# Substitutions in a minibinder against FlbY

The target is the flagellar basal-body protein FlbY from Alphaproteobacteria.

Target sequence: MTELAARNGAERAEALLRLTARLTELIRSETQMFQRRRPQDAVALQDEKSKLANIYRSEVARARSEPTRFAGAPAPLKNTLREATVSFHAALAENSRAVTAMKVITEGVVRAIAEEAERQRSTGHGYGPGAAQRPQQTRGLSIALNQTA

Starting binder sequence: NELERMMAEVKKKFAARDAAGEEVTDELLIEGFEVGAARLKENPRKQNELLEKALGVKPATIQ

Co-folded model of the target and the binder:
């Protein structure tokens, strides 16, 4: 018996549970920011998400290489970790969908702006009071992404 | 694709043991962790491309 061996299967499972829960929170917050068309808000989350993601991947690799890593963790704790893992997977799937949707929107806006600029160049009009139809919808890509809806 | 298939397989295994009232095994837990870890690596790359193209920001810490 040692107080120096405070690290055991239960403590390792609890640590992974807390890490999984925090990553899930960050990912859900990021997903909401994308769904609200405010990807710029997600920039502040990236440092913590990246650090925790690296730790998570490292801990998972260690768990694979040490099959007894969670030996001694109580069954209720392992069930809680299972539930957190399922929630984590769901959050990752939702996030992937949100990123894909934002990418499609961004590419569409970029294409529309490029096509309008080409139309203006191709007609030889750089100006024209009333001779050219010129939408006043957007002035650049960042405006479309930073919609304040 | 392969990650989506792996996620679905792990989810089915979790659900089957839960429905049977069986305790989760360490091996199944680790399988679940590995799928999550693989997904973590894939998702940030797509996001980094979006942020760089749309905002001109290079999120250097996501690698």
């Amino acid at each position: 018996m040692t107080e120096l061996a405070a690290r055991n299967g239960a403590e390792r499972a609890e640590a992974l549970l807390r890490l999984t829960a925090r990553l899930t929170e960050l990912i859900r917050s990021e997903t909401q920011m994308f769904q609200r068309r405010r990807p710029q808000d997600a920039v502040a989350l990236q440092d913590e998400k990246s650090k925790l993601a690296n730790i998570y991947r490292s801990e998972v690799a260690r768990a694979r290489s040490e099959p007894t890593r969670f030996a001694g963790a109580p069954a209720p704790l392992k069930n809680t970790l299972r539930e957190a893992t399922v929630s984590f997977h769901a959050a990752l799937a939702e996030n992937s969908r949100a990123v894909t949707a934002m990418k499609v929107i961004t590419e569409g806006v970029v294409r529309a702006i490029a096509e309008e600029a080409e139309r203006q160049r191709s007609t030889g009009h750089g100006y024209g009071p009333g001779a050219a139809q010129r939408p006043q919808q957007t002035r650049g890509l960042s405006i479309a992404l930073n919609q304040t809806a | 694709n392969e990650l989506e298939r792996m996620m679905a397989e792990v989810k089915k295994k979790f659900a089957a043991r839960d429905a049977a009232g069986e305790e989760v095994t360490d091996e199944l837990l680790i399988e679940g962790f590995e799928v999550g870890a693989a997904r973590l690596k894939e998702n940030p790359r797509k996001q980094n491309e979006l942020l760089e193209k749309a905002l001109g920001v290079k999120p250097a810490t996501i690698q």

All structures and binding outcomes described here are computed predictions, not measurements.

## 1. Mutant K41E

The substitution K41E is made in the binder's second helix, and predicted binding is essentially unchanged. Lysine and glutamate both only graze target Arg57, which may be why reversing the charge matters little. Binder Lys53 gains a salt bridge to target Glu107, but the starting design is retained.

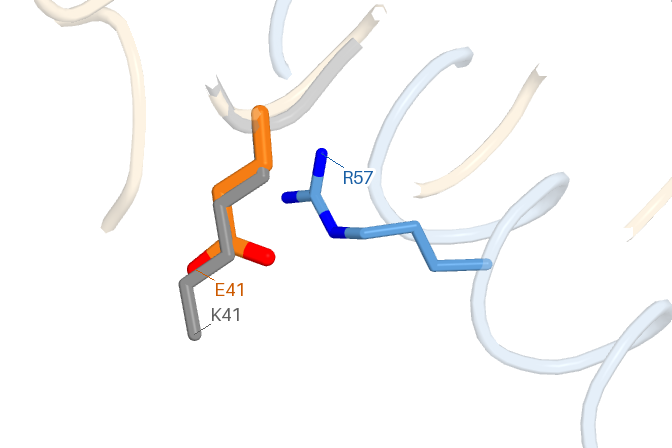
K41E beside target Arg57, with the old side chain in gray, the new one in orange and the target in blue. Only one of the repeated predictions is pictured each time, with dashes for its possible hydrogen bonds; the description keeps to bonds found in a majority of the models.

## 2. Mutant L51H

With the starting design as the baseline, L51H keeps predicted affinity about level. In the second helix, leucine lightly brushes target Pro39 and Val43, whereas histidine rests against Ala42 and Val43. The closer contact brings no evident benefit, and leucine stays.

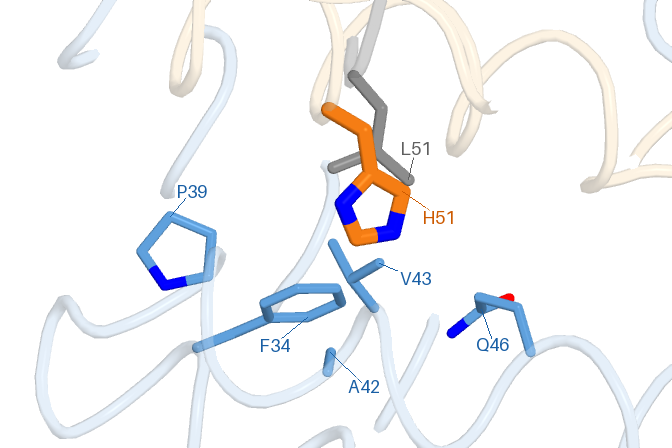
L51H among target Phe34, Pro39, Ala42, Val43 and Gln46.

## 3. Mutant T61L

Incorporating T61L is not expected to alter affinity appreciably. Thr61, in the binder's C-terminal tail, just reaches target Ser50, and leucine finds no lasting partner. Binder Asn43 also loses its hydrogen bond to the backbone of target Leu92. The substitution is set aside.

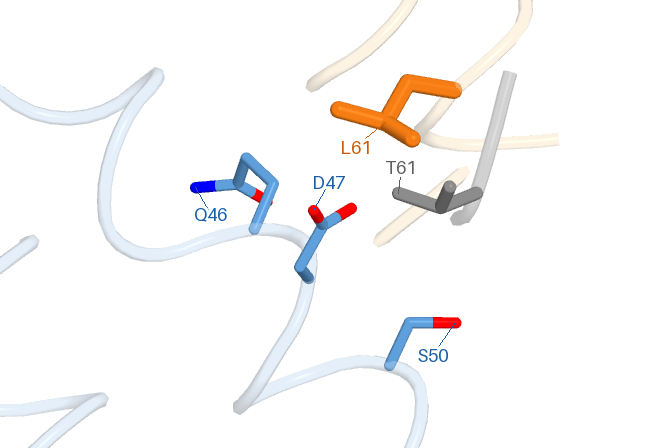
T61L near target Gln46, Asp47 and Ser50.

## 4. Mutant T61N

T61N probably makes no difference to modelled binding. Like leucine, the polar asparagine makes no persistent contact with the target, suggesting that this tail side chain contributes little. Threonine is retained.

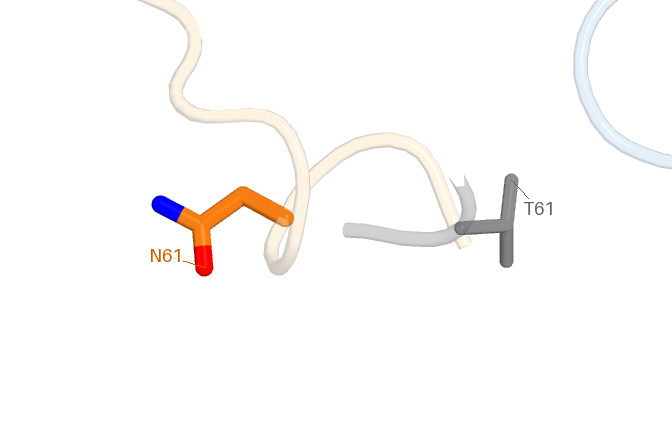
T61N, with the previous binder superimposed on the new pose and no target residue close enough to show.

## 5. Mutant D18E

For the D18E mutant, the predicted verdict is an improved binder. Asp18, in the binder's first helix, forms a salt bridge with target Arg82, while the longer glutamate keeps the charge but scarcely meets that residue. The contacts do not explain the gain. D18E is carried forward.

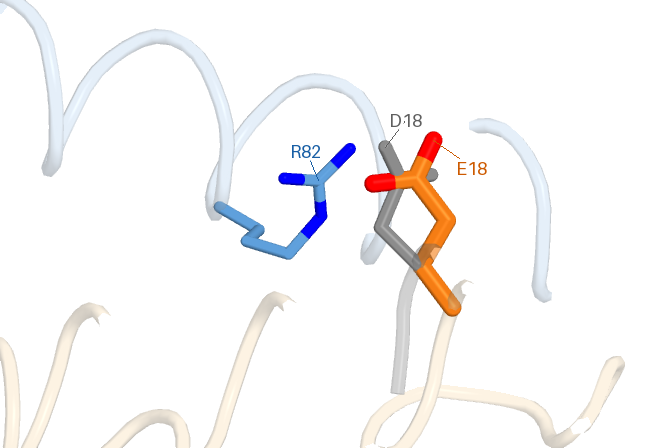
D18E beside target Arg82.

## 6. Mutant R39V

Owing to R39V, the complex is predicted to strengthen. Both side chains extend from the second helix to lie against target Leu92. A compact nonpolar residue may suit this hydrophobic neighbour better than a long, charged one, although no new contact appears. R39V joins the best design so far.

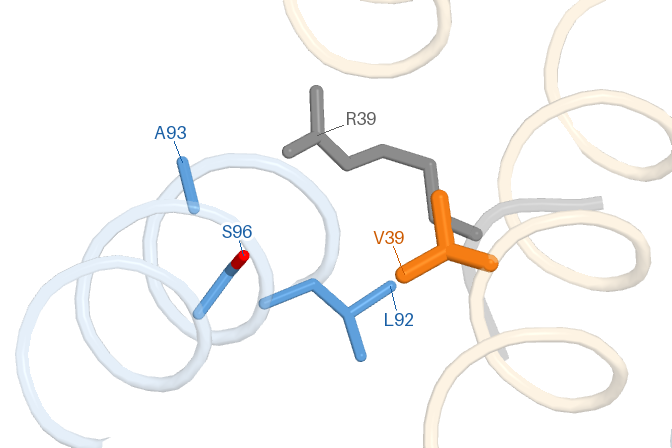
R39V with target Leu92, Ala93 and Ser96.

## 7. Mutant F14V/F33Y

Two substitutions, F14V and F33Y, are made together, and the outcome is a large decline in predicted binding. In the binder's first helix, Val14 still meets target Arg82 and Val86. In its second, Tyr33 keeps the contacts with target Leu16, Val60, Phe70 and Leu81. Among other shifts, binder Val24 loses target Lys78.

Valine probably covers less surface than the ring it replaces, and tyrosine may bury a hydroxyl among nonpolar residues. Their effects cannot be separated, and both phenylalanines are retained.

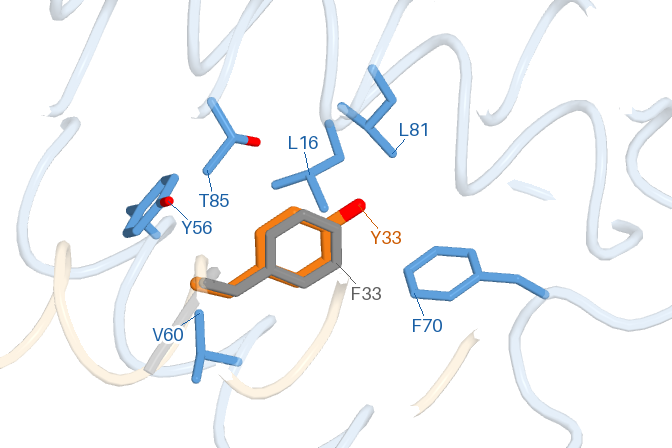
F33Y among target Leu16, Tyr56, Val60, Phe70, Leu81 and Thr85.

## 8. Mutant K11R

Relative to the best design so far, K11R holds computed affinity near baseline. Lys11, in the binder's first helix, lies against target Val86. Arginine preserves the charge but loosens this contact, apparently at little cost, and is not adopted.

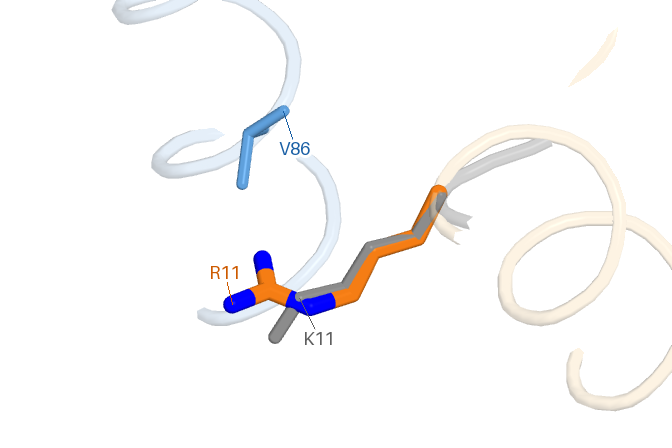
K11R beside target Val86.

## 9. Mutant E34T

Introducing E34T is predicted to leave affinity much as it is. Glu34, in the binder's second helix, contacts target Val60 and forms a salt bridge with Arg64. The neutral threonine simply rests against Arg64, and the bridge from binder Glu27 to that arginine also disappears. These charge pairs therefore seem dispensable, though Glu34 stays.

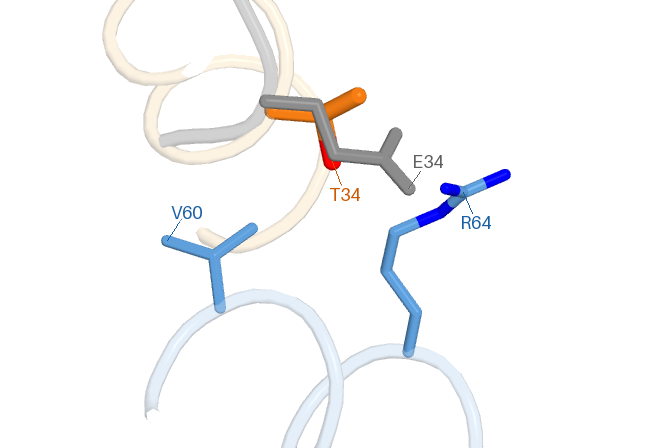
E34T with target Val60 and Arg64.

## 10. Mutant I62L

I62L is unlikely to affect binding, according to the prediction. Neither isomer holds a stable contact with the target in this comparison, so moving the branch point of this tail residue has little to act on. Isoleucine remains.

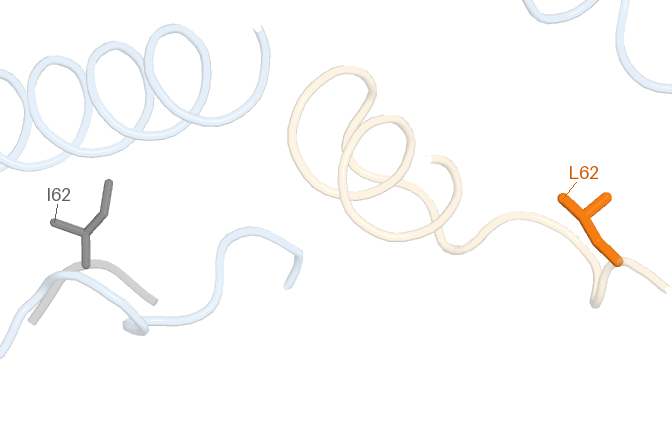
I62L, with the previous binder overlaid on the new pose and no target residue near enough to draw.

## 11. Mutant Q47I

The computed verdict on Q47I is an improved binder. Gln47, in the binder's second helix, hydrogen-bonds to target Lys49 and contacts Val99. Isoleucine instead sits against target Glu30 and Phe34, while binder Asn43 takes over the bond to Lys49. The gain may reflect a better local fit or this rearrangement of polar partners. Q47I is carried forward.

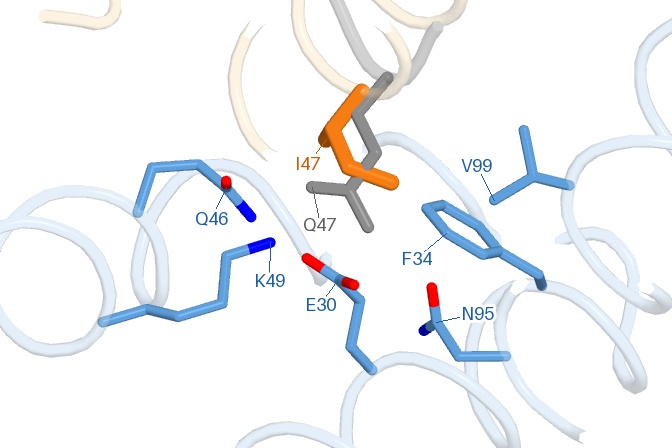
Q47I among target Glu30, Phe34, Lys49 and Val99.

## 12. Mutant L29I

As a result of L29I, the modelled complex weakens. Leu29, early in the binder's second helix, lies against both target Lys78 and Arg82, whereas isoleucine reaches only Lys78. Branching closer to the backbone probably prevents it from spanning the two long side chains. Leucine is kept.

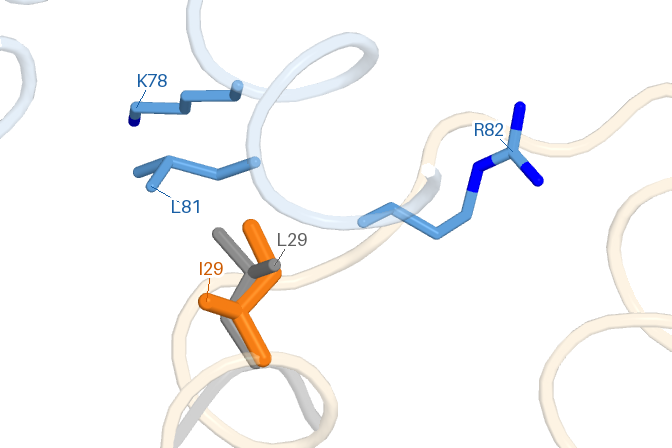
L29I with target Lys78, Leu81 and Arg82.

## 13. Mutant V24W

The binder receives V24W, and the predicted outcome is a decline in binding. Val24, in the loop between its helices, contacts target Lys78 and Arg82. Tryptophan keeps both and adds Asn79, so lost contacts are not the explanation. The bulky ring may be awkward for the loop to accommodate, and valine stays.

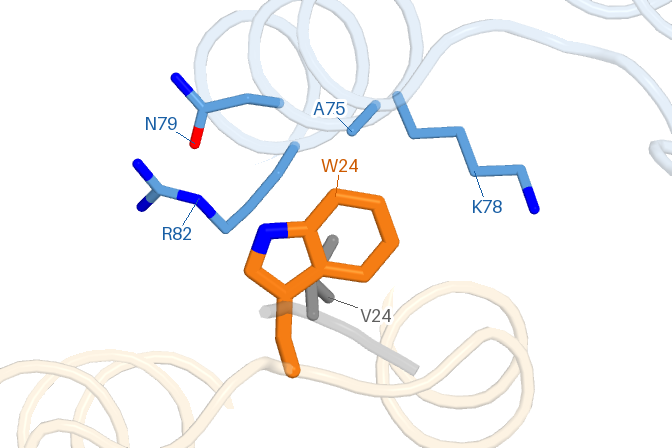
V24W near target Ala75, Lys78, Asn79 and Arg82.

## 14. Mutant A37L/P44Q

Against the best design so far, A37L and P44Q together raise predicted affinity. Both lie in the binder's second helix. Leu37 meets the same target residues as alanine, Tyr56, Arg57 and Val60, but presumably fills the space more fully. Gln44 hydrogen-bonds to target Gln46 and Lys49, where proline had no lasting contact, and removing proline may also steady the helix.

Nearby, binder Leu40 shifts from target Tyr56 and Phe88 to Leu92, and binder Asn43 trades its bond to target Lys49 for one to the Leu92 backbone. Neither substitution can be credited alone, and both are carried forward.

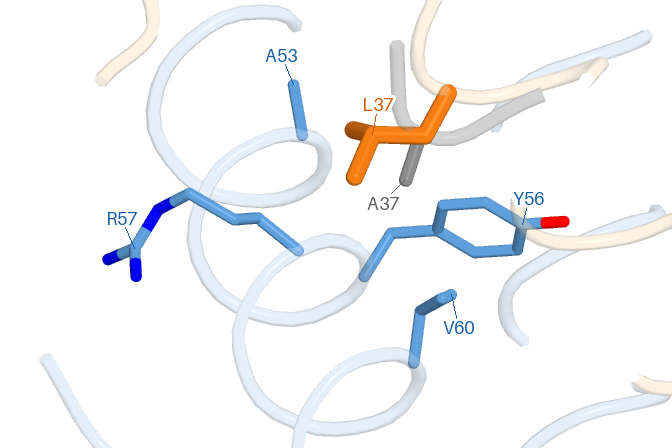
A37L among target Ala53, Tyr56, Arg57 and Val60.

## 15. Mutant A54G

Incorporating A54G is expected to have little effect on affinity. Ala54, late in the binder's second helix, only skims target Thr106, Leu141 and Ser142, and glycine skims Leu141 alone. Binder Lys53 loses target Thr106, while binder Leu51 and Val57 gain target Val43. The methyl group appears to add little, but is retained.

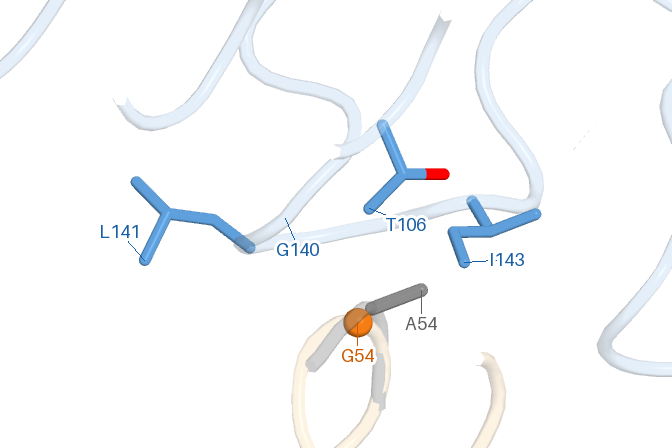
A54G near target Thr106, Gly140, Leu141 and Ile143.

## 16. Mutant I47N

I47N probably leaves modelled binding as it is. Isoleucine here contacts target Phe34 and Val99, whereas asparagine hydrogen-bonds to target Glu30 and Gln46. Meanwhile, binder Gln44 loses its bonds to target Gln46 and Lys49, and binder Asn43 its bond to target Asn95. The two arrangements seem comparable, so position 47 need not be hydrophobic in this background. Isoleucine stays.

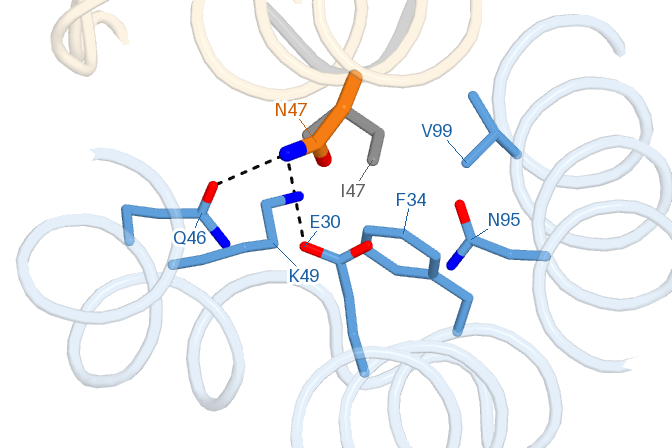
I47N among target Glu30, Phe34, Gln46 and Val99.

## 17. Mutant K46L

The K46L mutant is predicted to be an equivalent binder. Lys46, in the binder's second helix, hydrogen-bonds to target Ser96 and contacts Val99. Leucine gives up the bond and lies against target Val99 and Lys103. The added packing may offset the loss, and the substitution is not adopted.

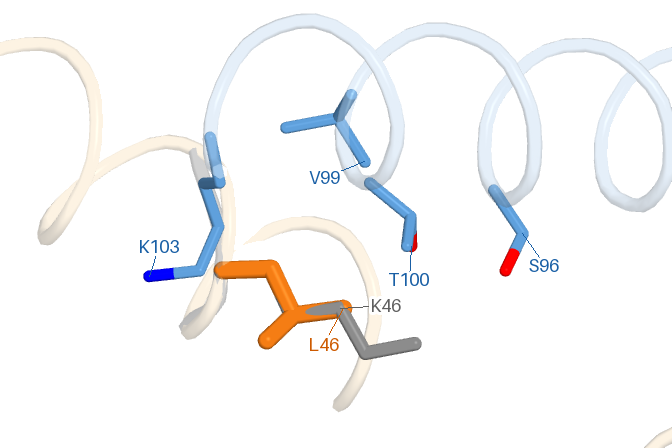
K46L with target Ser96, Val99, Thr100 and Lys103.

## 18. Mutant N43E

With N43E, the complex is computed to hold about as well as before. Asn43, in the binder's second helix, hydrogen-bonds to target Asn95 and the Leu92 backbone. Glutamate bonds to target Ser96 instead, and binder Lys46 loses its hold on target Ser96 and Val99. This polar patch appears to tolerate different pairings. Asparagine remains.

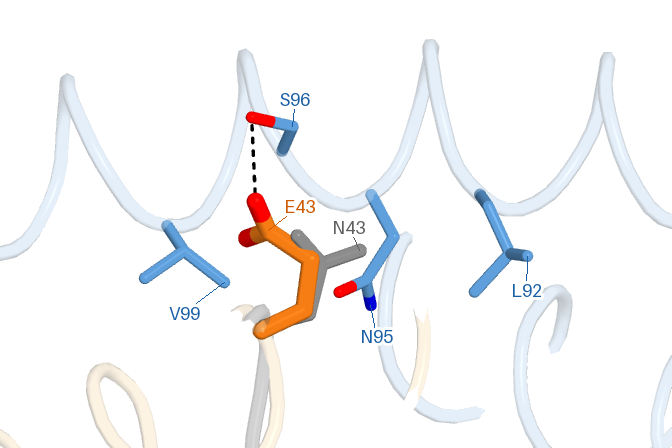
N43E near target Leu92, Asn95, Ser96 and Val99.

## 19. Mutant E34T in a later background

E34T is made again, now alongside Q47I, A37L and P44Q, and predicted binding shows no clear change. Threonine only brushes target Val60 and Arg64, and the salt bridges from binder Glu27 and Glu34 to Arg64 are again lost. This supports a minor role for those pairs. The substitution is not kept.

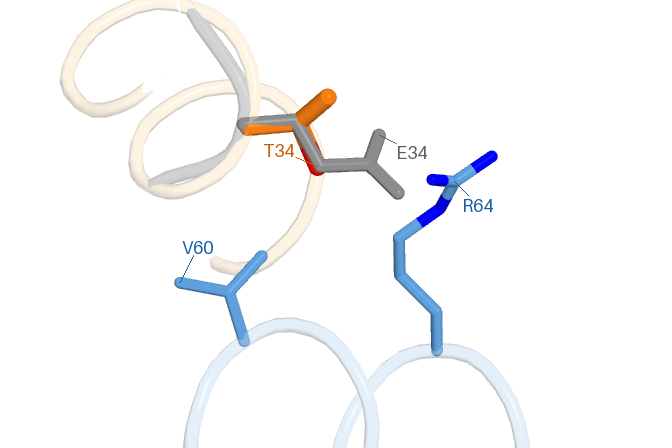
E34T beside target Val60 and Arg64.

## The best design and what FlbY favors

The best design overall carries D18E, A37L, R39V, P44Q and Q47I. It is predicted to bind far better than the starting design, and its interface is modelled with confidence.

Final binder sequence: NELERMMAEVKKKFAAREAAGEEVTDELLIEGFEVGLAVLKENQRKINELLEKALGVKPATIQ

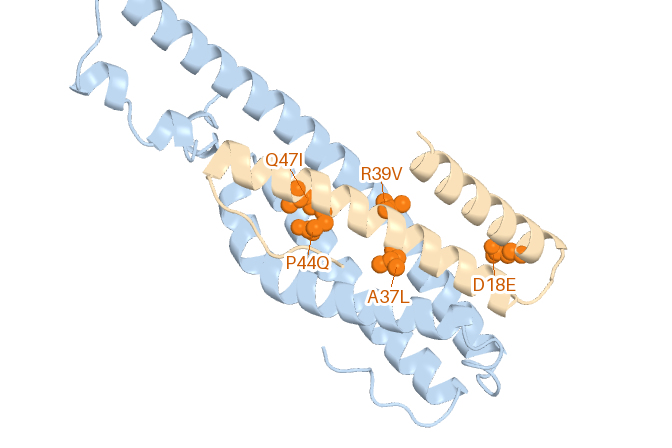
The final complex, with the target in pale blue, the binder in pale orange and side chains that differ from the start as orange spheres.

The predictions favor well-fitted nonpolar side chains, mostly along the binder's second helix: Phe33 among target Leu16, Val60, Phe70 and Leu81, and Val39 against target Leu92. They also favor binder Leu37, against target Tyr56, Arg57 and Val60, combined with binder Gln44, bonded to target Gln46 and Lys49. At binder position 47, isoleucine is preferred to glutamine, although asparagine serves about equally in the final background.

Around target Lys78 and Arg82, the preferred binder residues are Phe14, Glu18, Val24 and Leu29. The changes to avoid are isoleucine at 29, tryptophan at 24, and valine at 14 together with tyrosine at 33. By contrast, the salt bridges to target Arg64 and the substitutions examined at binder positions 11, 41, 43, 46, 51, 54, 61 and 62 have little influence on predicted affinity.